# Fitting a nanobody to an FeS cluster biogenesis domain-containing protein

The site on this FeS cluster biogenesis domain-containing protein posed a mixed chemical problem. Its helix and strands placed leucines and aromatic rings beside charged side chains and backbone polar groups. A binder had to cover the greasy surface while leaving those polar neighbours either water or a suitable partner.

Target sequence: MSVSDETTTVTDGIILTDAAAAKVKALLDQEGRDDLALRVAVQPGGCSGLRYQLFFDERSLDGDVVKDFGGVKVTTDRMSAPYLGGATVDFVDTIEKQGFTIDNPNATGSCACGDSFS

Starting nanobody (VHH): EVQLLESGGGEVQPGGSLRLSCAASGFTFSFYSHSWYRQAPGKQREWVSTIYFTGRTFYAESVKGRFTISRDNAKNTLYLQMSSLRAEDTAVYYCAASGLFAPDYGEPEYWGQGTLVTVKP

Structure prediction before any mutation:
């Protein structure tokens, strides 16, 4: 039994943290494009067995899973959704790097495959 | 169609300067982080510098203090000002556009064709 009555840490879909949602909304507001959603997609591949894409998309595709986070829509296509249950999209701002990250409990290793040059 | 078109490469003497440009089209420039990479003959391609969609800049240690990355969102153009050039800076320089991911979580989505910089002895 997966415990969901008091201590569940995994939801049915993608999680967008408050920090990430705020940054997405700021970007969309800056460009005047509140018609866009944040699309998360994944394909088999990469060093962890998964290759992620994160981009703004105006399309609605058959079978899209859509979640709303503070007025920001996050979409996942039908083929990607099974790989992304419980994955968290966050925004990092450190002295070493800045940008969005995805932490996927379903992945077999660290994402980013460690090779940003290929 | 997405395009990244580098220009400004050429031959220069050691200690000289060059300014590279990368004209971008086919995507919303300000939603992307923009980077320069370089590849010397027979070497692996290496990261040089990034300007994130937030405007923050980062540099490889080998170029810090000598190279300056910048952008003009209104002109959809990325720049690399190179100074104090050395023979080891000789390479084909590529511009690249990365989506919203921090560098550890993805690879550049789009790549240019490259512009050759030669620092002759």
């Amino acid at each position: 039994m997966s415990v969901s009555d008091e201590t569940t840490t995994v939801t049915d879909g993608i999680i967008l943290t408050d920090a990430a949602a705020a940054k997405v909304k700021a970007l969309l507001d800056q460009e005047g494009r509140d018609d866009l959603a944040l699309r998360v997609a994944v394909q088999p591949g990469g060093c962890s067995g998964l290759r992620y894409q994160l981009f703004f998309d105006e399309r609605s595709l058959d079978g899209d899973v859509v979640k709303d986070f503070g007025g920001v829509k996050v979409t996942t296509d039908r083929m990607s959704a099974p790989y992304l249950g419980g994955a968290t999209v966050d925004f990092v701002d450190t002295i070493e790097k800045q940008g969005f990250t995805i932490d996927n409990p379903n992945a077999t290793g660290s994402c980013a495959c460690g090779d940003s040059f290929s | 169609e997405v395009q990244l078109l580098e220009s400004g490469g050429g031959e220069v003497q050691p200690g000289g300067s060059l300014r590279l440009s990368c004209a971008a089209s086919g995507f919303t420039f300000s939603f992307y982080s923009h980077s320069w990479y370089r590849q010397a003959p027979g070497k692996q391609r290496e990261w040089v510098s990034t300007i994130y969609f937030t405007g923050r800049t980062f540099y490889a240690e080998s170029v810090k203090g000598r190279f300056t990355i910048s952008r003009d969102n209104a002109k959809n153009t990325l720049y690399l000002q190179m100074s104090s050039l050395r023979a080891e800076d000789t390479a084909v320089y590529y511009c690249a556009a990365s989506g919203l991911f921090a560098p550890d979580y993805g690879e550049p989505e789009y790549w240019g064709q490259g512009t050759l910089v030669t620092v002759k002895p």

All structures and binding outcomes here were predicted computationally, and none was measured in an experiment. Each variant was built on, and compared with, the best design so far, called the template. Residues are numbered sequentially along each chain, without an antibody numbering scheme.

## Charged contacts of CDR3 and CDR2

Per the model, D104I in CDR3 probably left recognition of the target intact. The aspartate had packed against target K97 and formed a salt bridge with it, whereas isoleucine only grazed target K97 and C113. That ion pair apparently contributed little net binding energy. The template stayed unchanged.

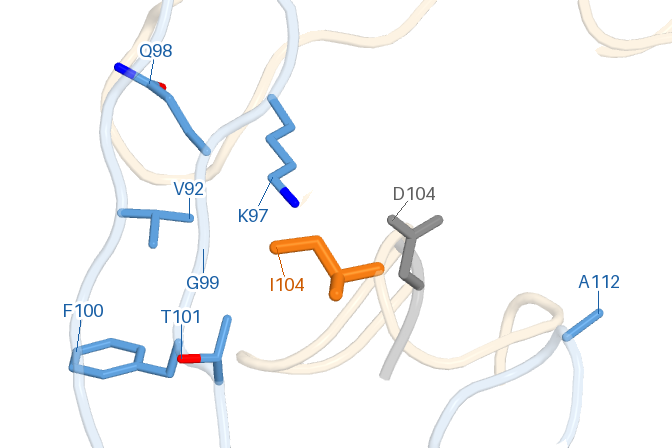
D104I near target K97, Q98 and F100, with the old side chain in gray, the new one in orange and target residues in blue. Each close-up shows one of several predicted models, with close polar atoms joined by dashes; the description keeps to bonds found in a majority of the models.

R56G in CDR2 was classed by the prediction as affinity-enhancing. Arginine had formed a salt bridge with target D93, hydrogen-bonded to the backbone of T94 and rested against Q98. Glycine scarcely reached Q98, and binder F58 lost its contact with target K97. These losses did not explain the gain, although immobilizing and desolvating a long, charged side chain may have cost more than its contacts returned. R56G entered the template.

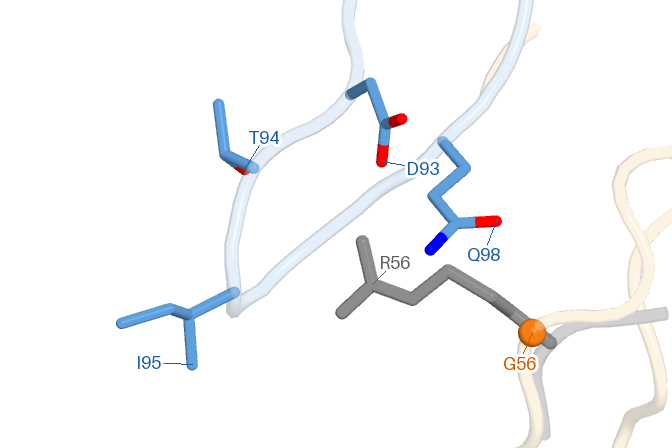
R56G beside target D93, T94, I95 and Q98.

## The helix-facing patch and nearby loops

When F31N in CDR1 and F101N in CDR3 were introduced together, predicted binding became far looser. Binder F31 had lain against target L27, E31, L36 and F56, and binder F101 against target Y52, Q53, L54 and I102. With small polar amides replacing both rings, the model could not place the nanobody reliably. Lost hydrophobic burial was a likely cause, but this variant could not apportion the blame. Neither mutation was kept.

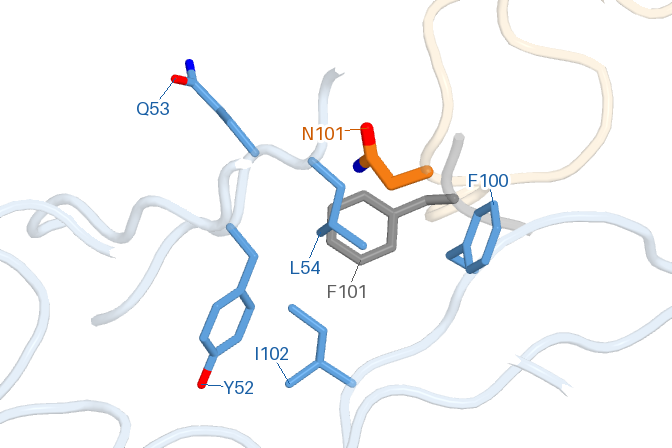
F101N among target Y52, Q53, L54, F100 and I102.

F31L made modelled binding weaker. Leucine preserved the contacts with target L27, E31 and F56 but did not reach L36. Hydrophobic character alone thus seemed insufficient at this CDR1 position, where the broad, flat phenyl ring probably filled the space better. The template retained F31.

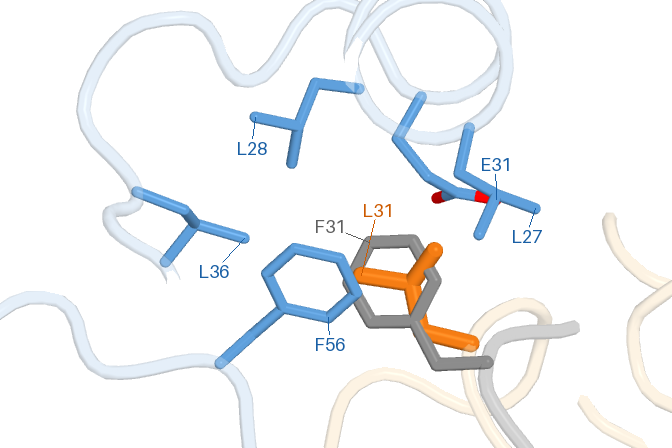
F31L with target L27, E31, L36 and F56.

The short version for G106Y in CDR3: likely no change in predicted binding. Neither glycine nor tyrosine made a persistent contact with the target, so the added ring presumably had nothing to bury itself against. Glycine stayed.

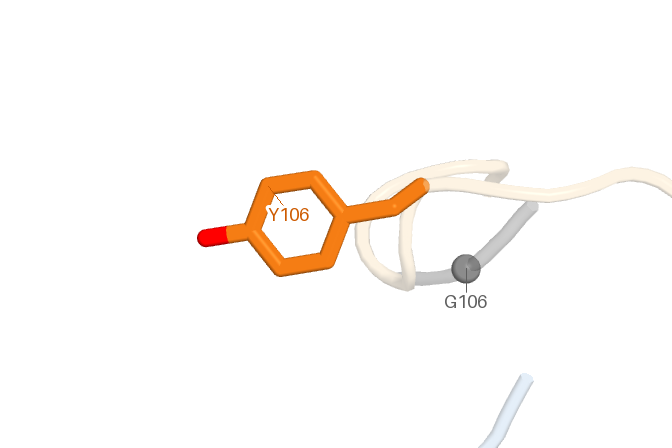
G106Y, with the old binder laid onto the new pose and no target residue close enough to be drawn.

The binder with S30K in CDR1 was a weaker predicted hit than the template. Serine had hydrogen-bonded to E31 on the target helix, and lysine instead lay along that glutamate and formed a salt bridge. Pairing opposite charges can look like an upgrade, but a flexible lysine may have paid more to hold its position than the short serine did. Binder T28 also lost its contact with target E31. S30 was retained.

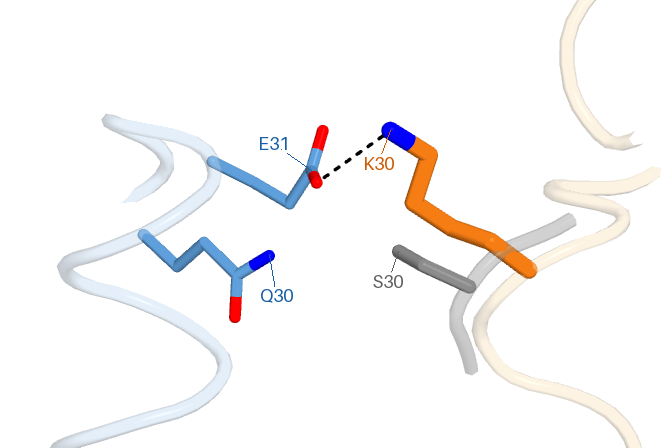
S30K next to target Q30 and E31.

Per the model, F31H probably impaired recognition of the target severely. The phenylalanine's packing against target L27, E31, L36 and F56 gave way to a complex with no dependable arrangement. Histidine is aromatic, but it is smaller and much more polar, and it probably suited the largely greasy patch poorly. Together with the leucine result, this suggested that both shape and hydrophobicity mattered. The mutation was set aside.

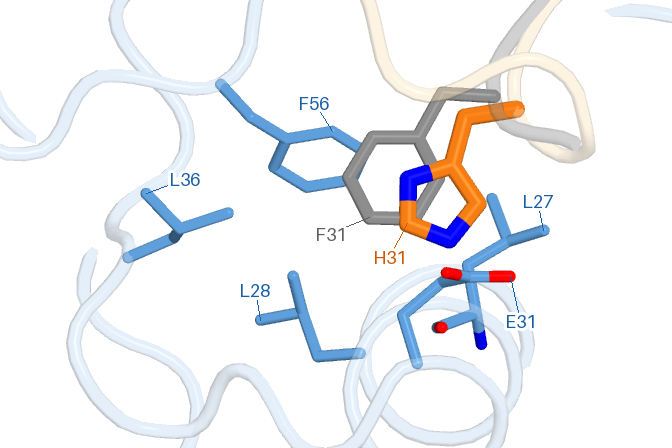
F31H, laid onto the earlier design's pose, near target L27, E31, L36 and F56.

For T28I in CDR1, the computed classification was affinity-neutral. Isoleucine leaned on target E31 just as threonine had. Elsewhere, binder S30 gained a hydrogen bond to target Q30, while binder F31 lost touch with target L36, and these changes may have offset each other. Either uncharged, beta-branched residue seemed acceptable, and the template kept threonine.

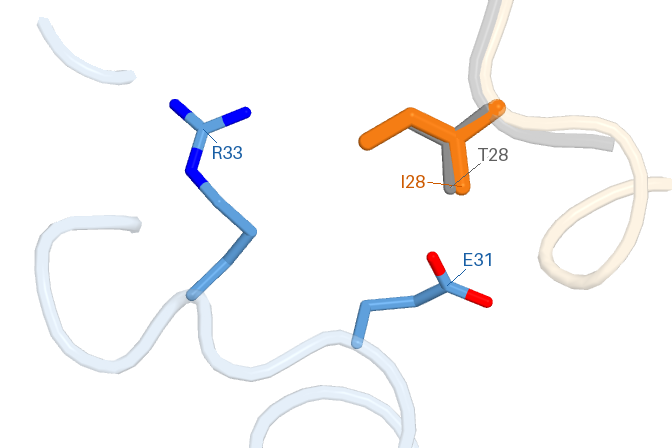
T28I beside target E31 and R33.

## Along the target's strands

With Y52L introduced into the binder's CDR2, the model showed looser binding. Both tyrosine and leucine sat against target Q98, so the contacts offered no clear explanation. One possibility was that a purely aliphatic side chain matched this polar stretch less well than one with a polar end. The mutation was not carried forward.

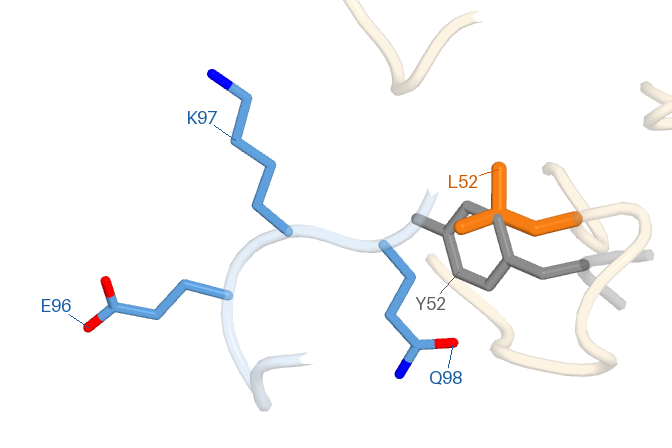
Binder Y52L alongside target E96, K97 and Q98.

F101Y in CDR3 made predicted binding stronger. Tyrosine maintained the ring's contacts with target Y52, L54 and I102, and exchanged target Q53 for T101. Over in CDR2, binder Y52 gained a hydrogen bond to the backbone of target E96. The added hydroxyl had no evident hydrogen-bond partner on the target, so the benefit may have come from subtly better seating of the loops. F101Y joined R56G in the template.

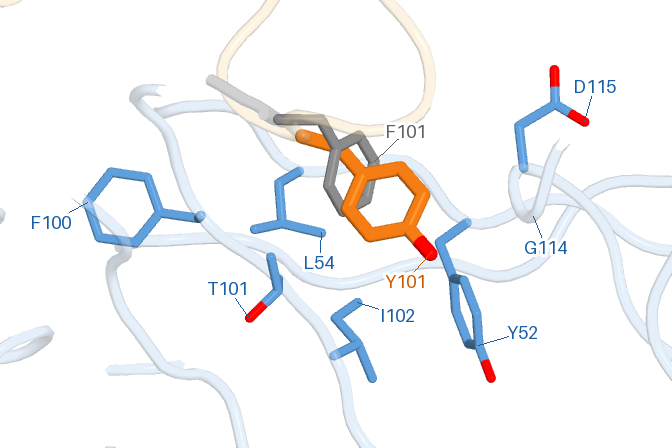
F101Y among target Y52, L54, T101 and I102.

The short version for F53E in CDR2: likely far worse binding, according to the model. The phenylalanine had spanned L27 of the target helix and F91, G99 and F100 of its strands. With glutamate there, no trustworthy binding geometry emerged. Stripping water from a carboxylate is costly, and this nonpolar pocket probably offered little in return. F53 remained.

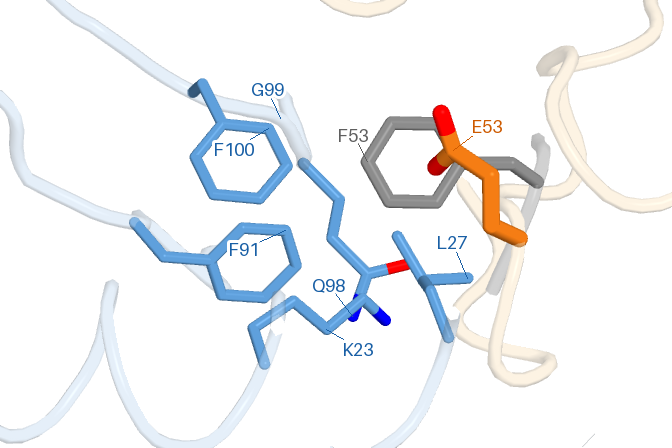
F53E near target L27, F91, G99 and F100.

The binder with A102G in CDR3 was computed to be a much weaker hit than the template. Alanine had nestled against target K97 and G99 while its backbone hydrogen-bonded to that of target F100. Glycine held no lasting contact, the pose shifted, and binder Y52 and F58 both lost their interactions with target E96. Glycine can form the same backbone bonds as alanine, so the missing methyl and the added flexibility probably unsettled the pairing. Alanine was kept.

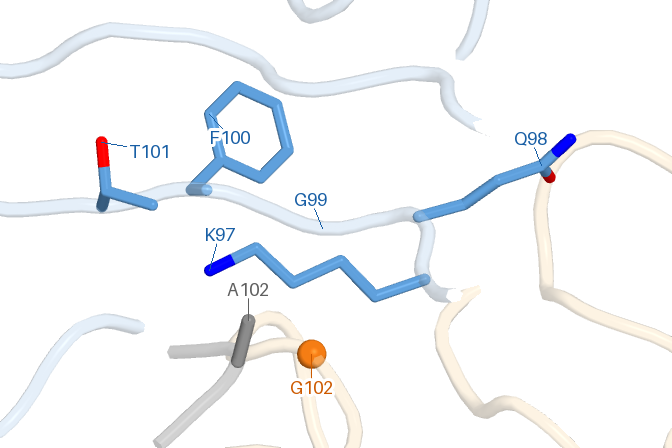
A102G along target K97, Q98, G99, F100 and T101.

Per the model, F31Y in CDR1 combined with F58H in CDR2 probably impaired recognition. Binder Y31 still met target E31 and F56 but no longer L27 or L36, and binder T28 lost contact with target E31. Binder H58 touched target I95 as well as E96, the phenylalanine's earlier partner. New hydrogen bonds linked binder Y52 to the backbone of target I95, and the backbone of binder A102 to target K97. Poorer packing at position 31 would fit the other substitutions there, but neither mutation was tested alone. The pair was dropped.

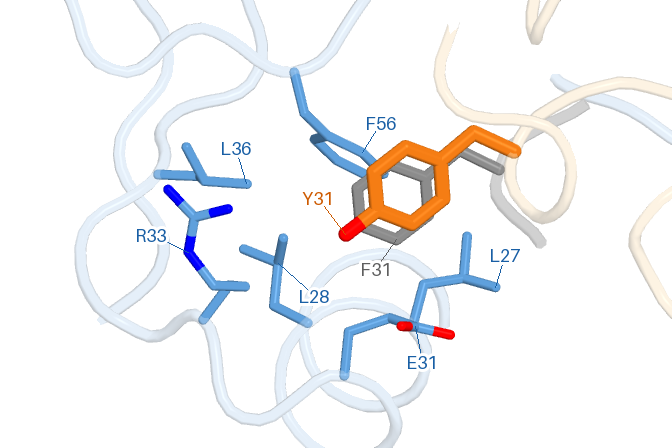
F31Y with target L27, E31, L36 and F56.

A102Y fell into the affinity-reducing class in the prediction. Tyrosine preserved the backbone pairing with target F100, packed along target K97, Q98 and G99, and hydrogen-bonded to the backbone of target E96. However, binder Y52 lost its own bond to that backbone, and binder L100 lost contact with target F55. The large ring seemed to gain its contacts at its neighbours' expense, and A102 stayed in the template.

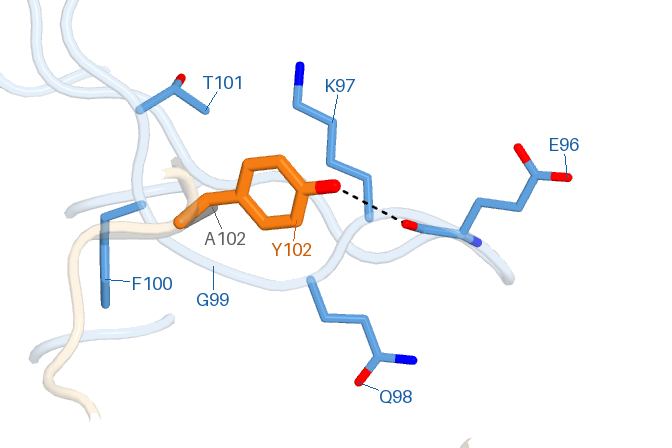
A102Y beside target E96, K97, Q98, G99 and F100.

When Y52K was introduced into the binder, predicted binding held steady. Tyrosine had bonded to the backbone of target E96 and rested on K97 and Q98, whereas lysine bonded to the backbone of Q98. Binder F53 lost contact with target G99, binder F58 with target E96, and binder L100 gave up its backbone bond to target F100. The new hydrogen bond, which a leucine side chain could not offer, may have helped to compensate. The template kept tyrosine.

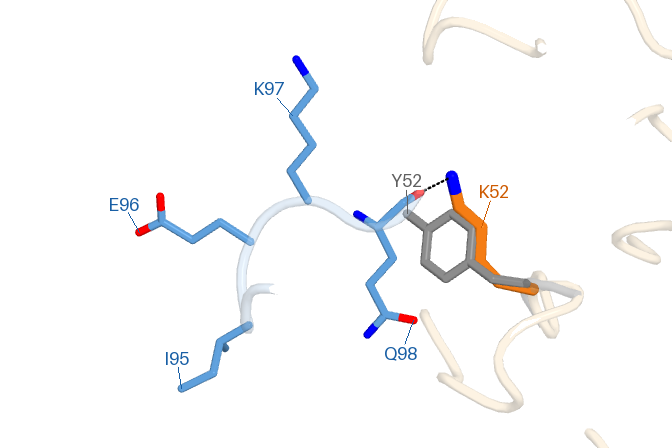
Binder Y52K near target I95, E96, K97 and Q98.

## The polar rim and the adjoining strand surface

F58I in CDR2 and D104N in CDR3 together made modelled binding stronger. Phenylalanine had packed against target E96, while isoleucine only brushed I95 and E96. In the template, binder D104 by now formed a salt bridge with target R51. Asparagine replaced this with a hydrogen bond to R51 and added another to the backbone of target Y52. An amide both donates and accepts hydrogen bonds and is easier to desolvate than a carboxylate, which may have helped, but neither mutation could be credited separately. Both entered the template.

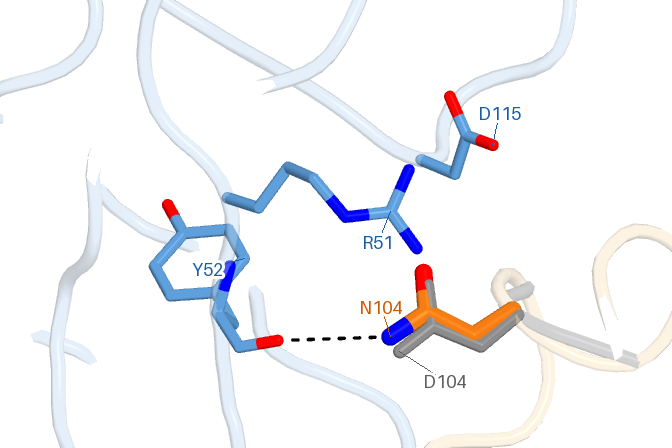
D104N with target R51, Y52 and D115.

The short version for T28D in CDR1: much worse expected binding. Threonine had rested against target E31, but aspartate found no stable contact. The losses extended to other loops, as binder F53 parted from target K23 and binder Y105 lost its packing and hydrogen bond with target Q98. Since isoleucine had been tolerated here, repulsion between the aspartate and target E31 was a more plausible cause than removal of the hydroxyl. T28 was retained.

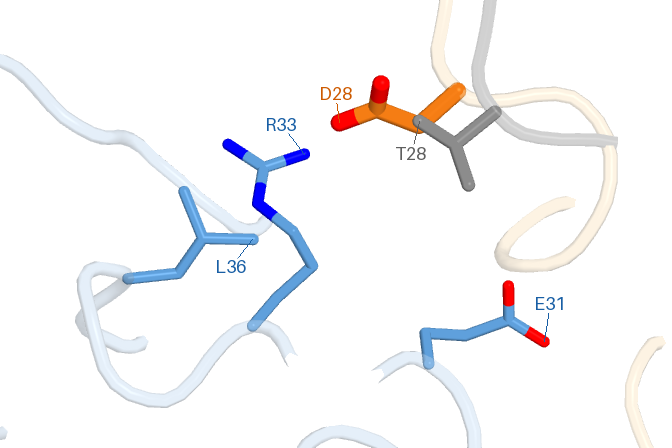
T28D near target E31, R33 and L36.

The binder with Y101G was a far weaker predicted hit than the template. The ring's packing against target Y52, L54, T101 and I102 vanished, leaving glycine in only glancing contact with target Q98 and F100. Binder N104 lost its hydrogen bonds to target R51 and Y52, and binder Y52 lost its bond to target E96. The ring therefore appeared both to cover the strand surface and to position other residues. The mutation was discarded.

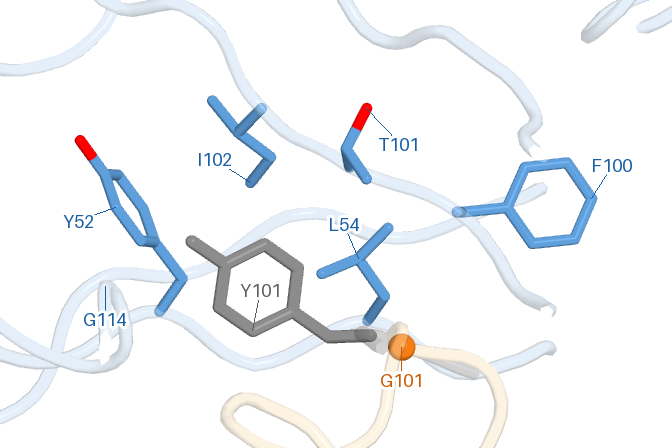
Y101G facing target Y52, L54, F100, T101 and I102.

Per the model, Y101L probably impaired recognition of the target. Leucine still reached target Y52, L54 and I102 but missed T101. Binder N104 lost its bond to the backbone of target Y52, and binder Y105 disengaged from target Q98. The setback was smaller than with glycine, suggesting that aliphatic bulk did part of the ring's job. Y101 stayed.

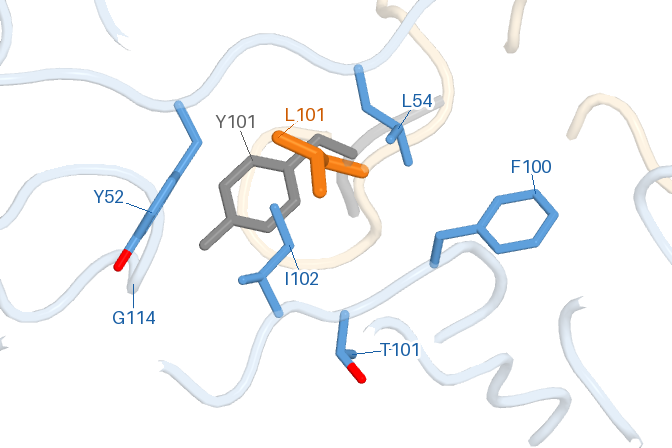
Y101L among target Y52, L54, T101 and I102.

## The interface as a whole

The best design carried R56G, F58I, F101Y and D104N. It was predicted to bind far better than the starting nanobody, and its interface was modelled with confidence.

Final sequence: EVQLLESGGGEVQPGGSLRLSCAASGFTFSFYSHSWYRQAPGKQREWVSTIYFTGGTIYAESVKGRFTISRDNAKNTLYLQMSSLRAEDTAVYYCAASGLYAPNYGEPEYWGQGTLVTVKP

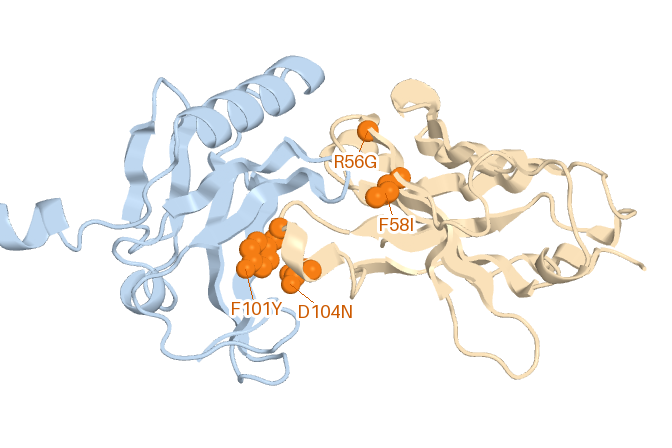
The final complex, with the target in pale blue, the binder in pale orange and the side chains that differ from the start as orange spheres.

The predictions favored an aromatic anchor in each CDR. Binder F31 covered the target patch around L27, L36 and F56, and binder F53 sat among target L27, F91 and F100. Binder position 101 lay across target Y52, L54 and I102, where tyrosine did better than phenylalanine or leucine. Beside that ring, binder L100 and A102 paired with the backbone of target F100, and position 102 favored a small side chain over either none or a bulky one.

Around these anchors, the model preferred an uncharged residue at binder position 28, serine over lysine at 30, and a side chain able to hydrogen-bond at 52. It also favored glycine over arginine at 56, and isoleucine at 58 in combination with asparagine at 104.

The changes to avoid were shrinking the anchors or making them strongly polar, putting glycine in the paired stretch of CDR3, and placing an acid beside target E31. Salt bridges were a poor guide to predicted affinity, which seemed to depend more on well-fitted rings, a settled backbone and neutral hydrogen bonds at the rim.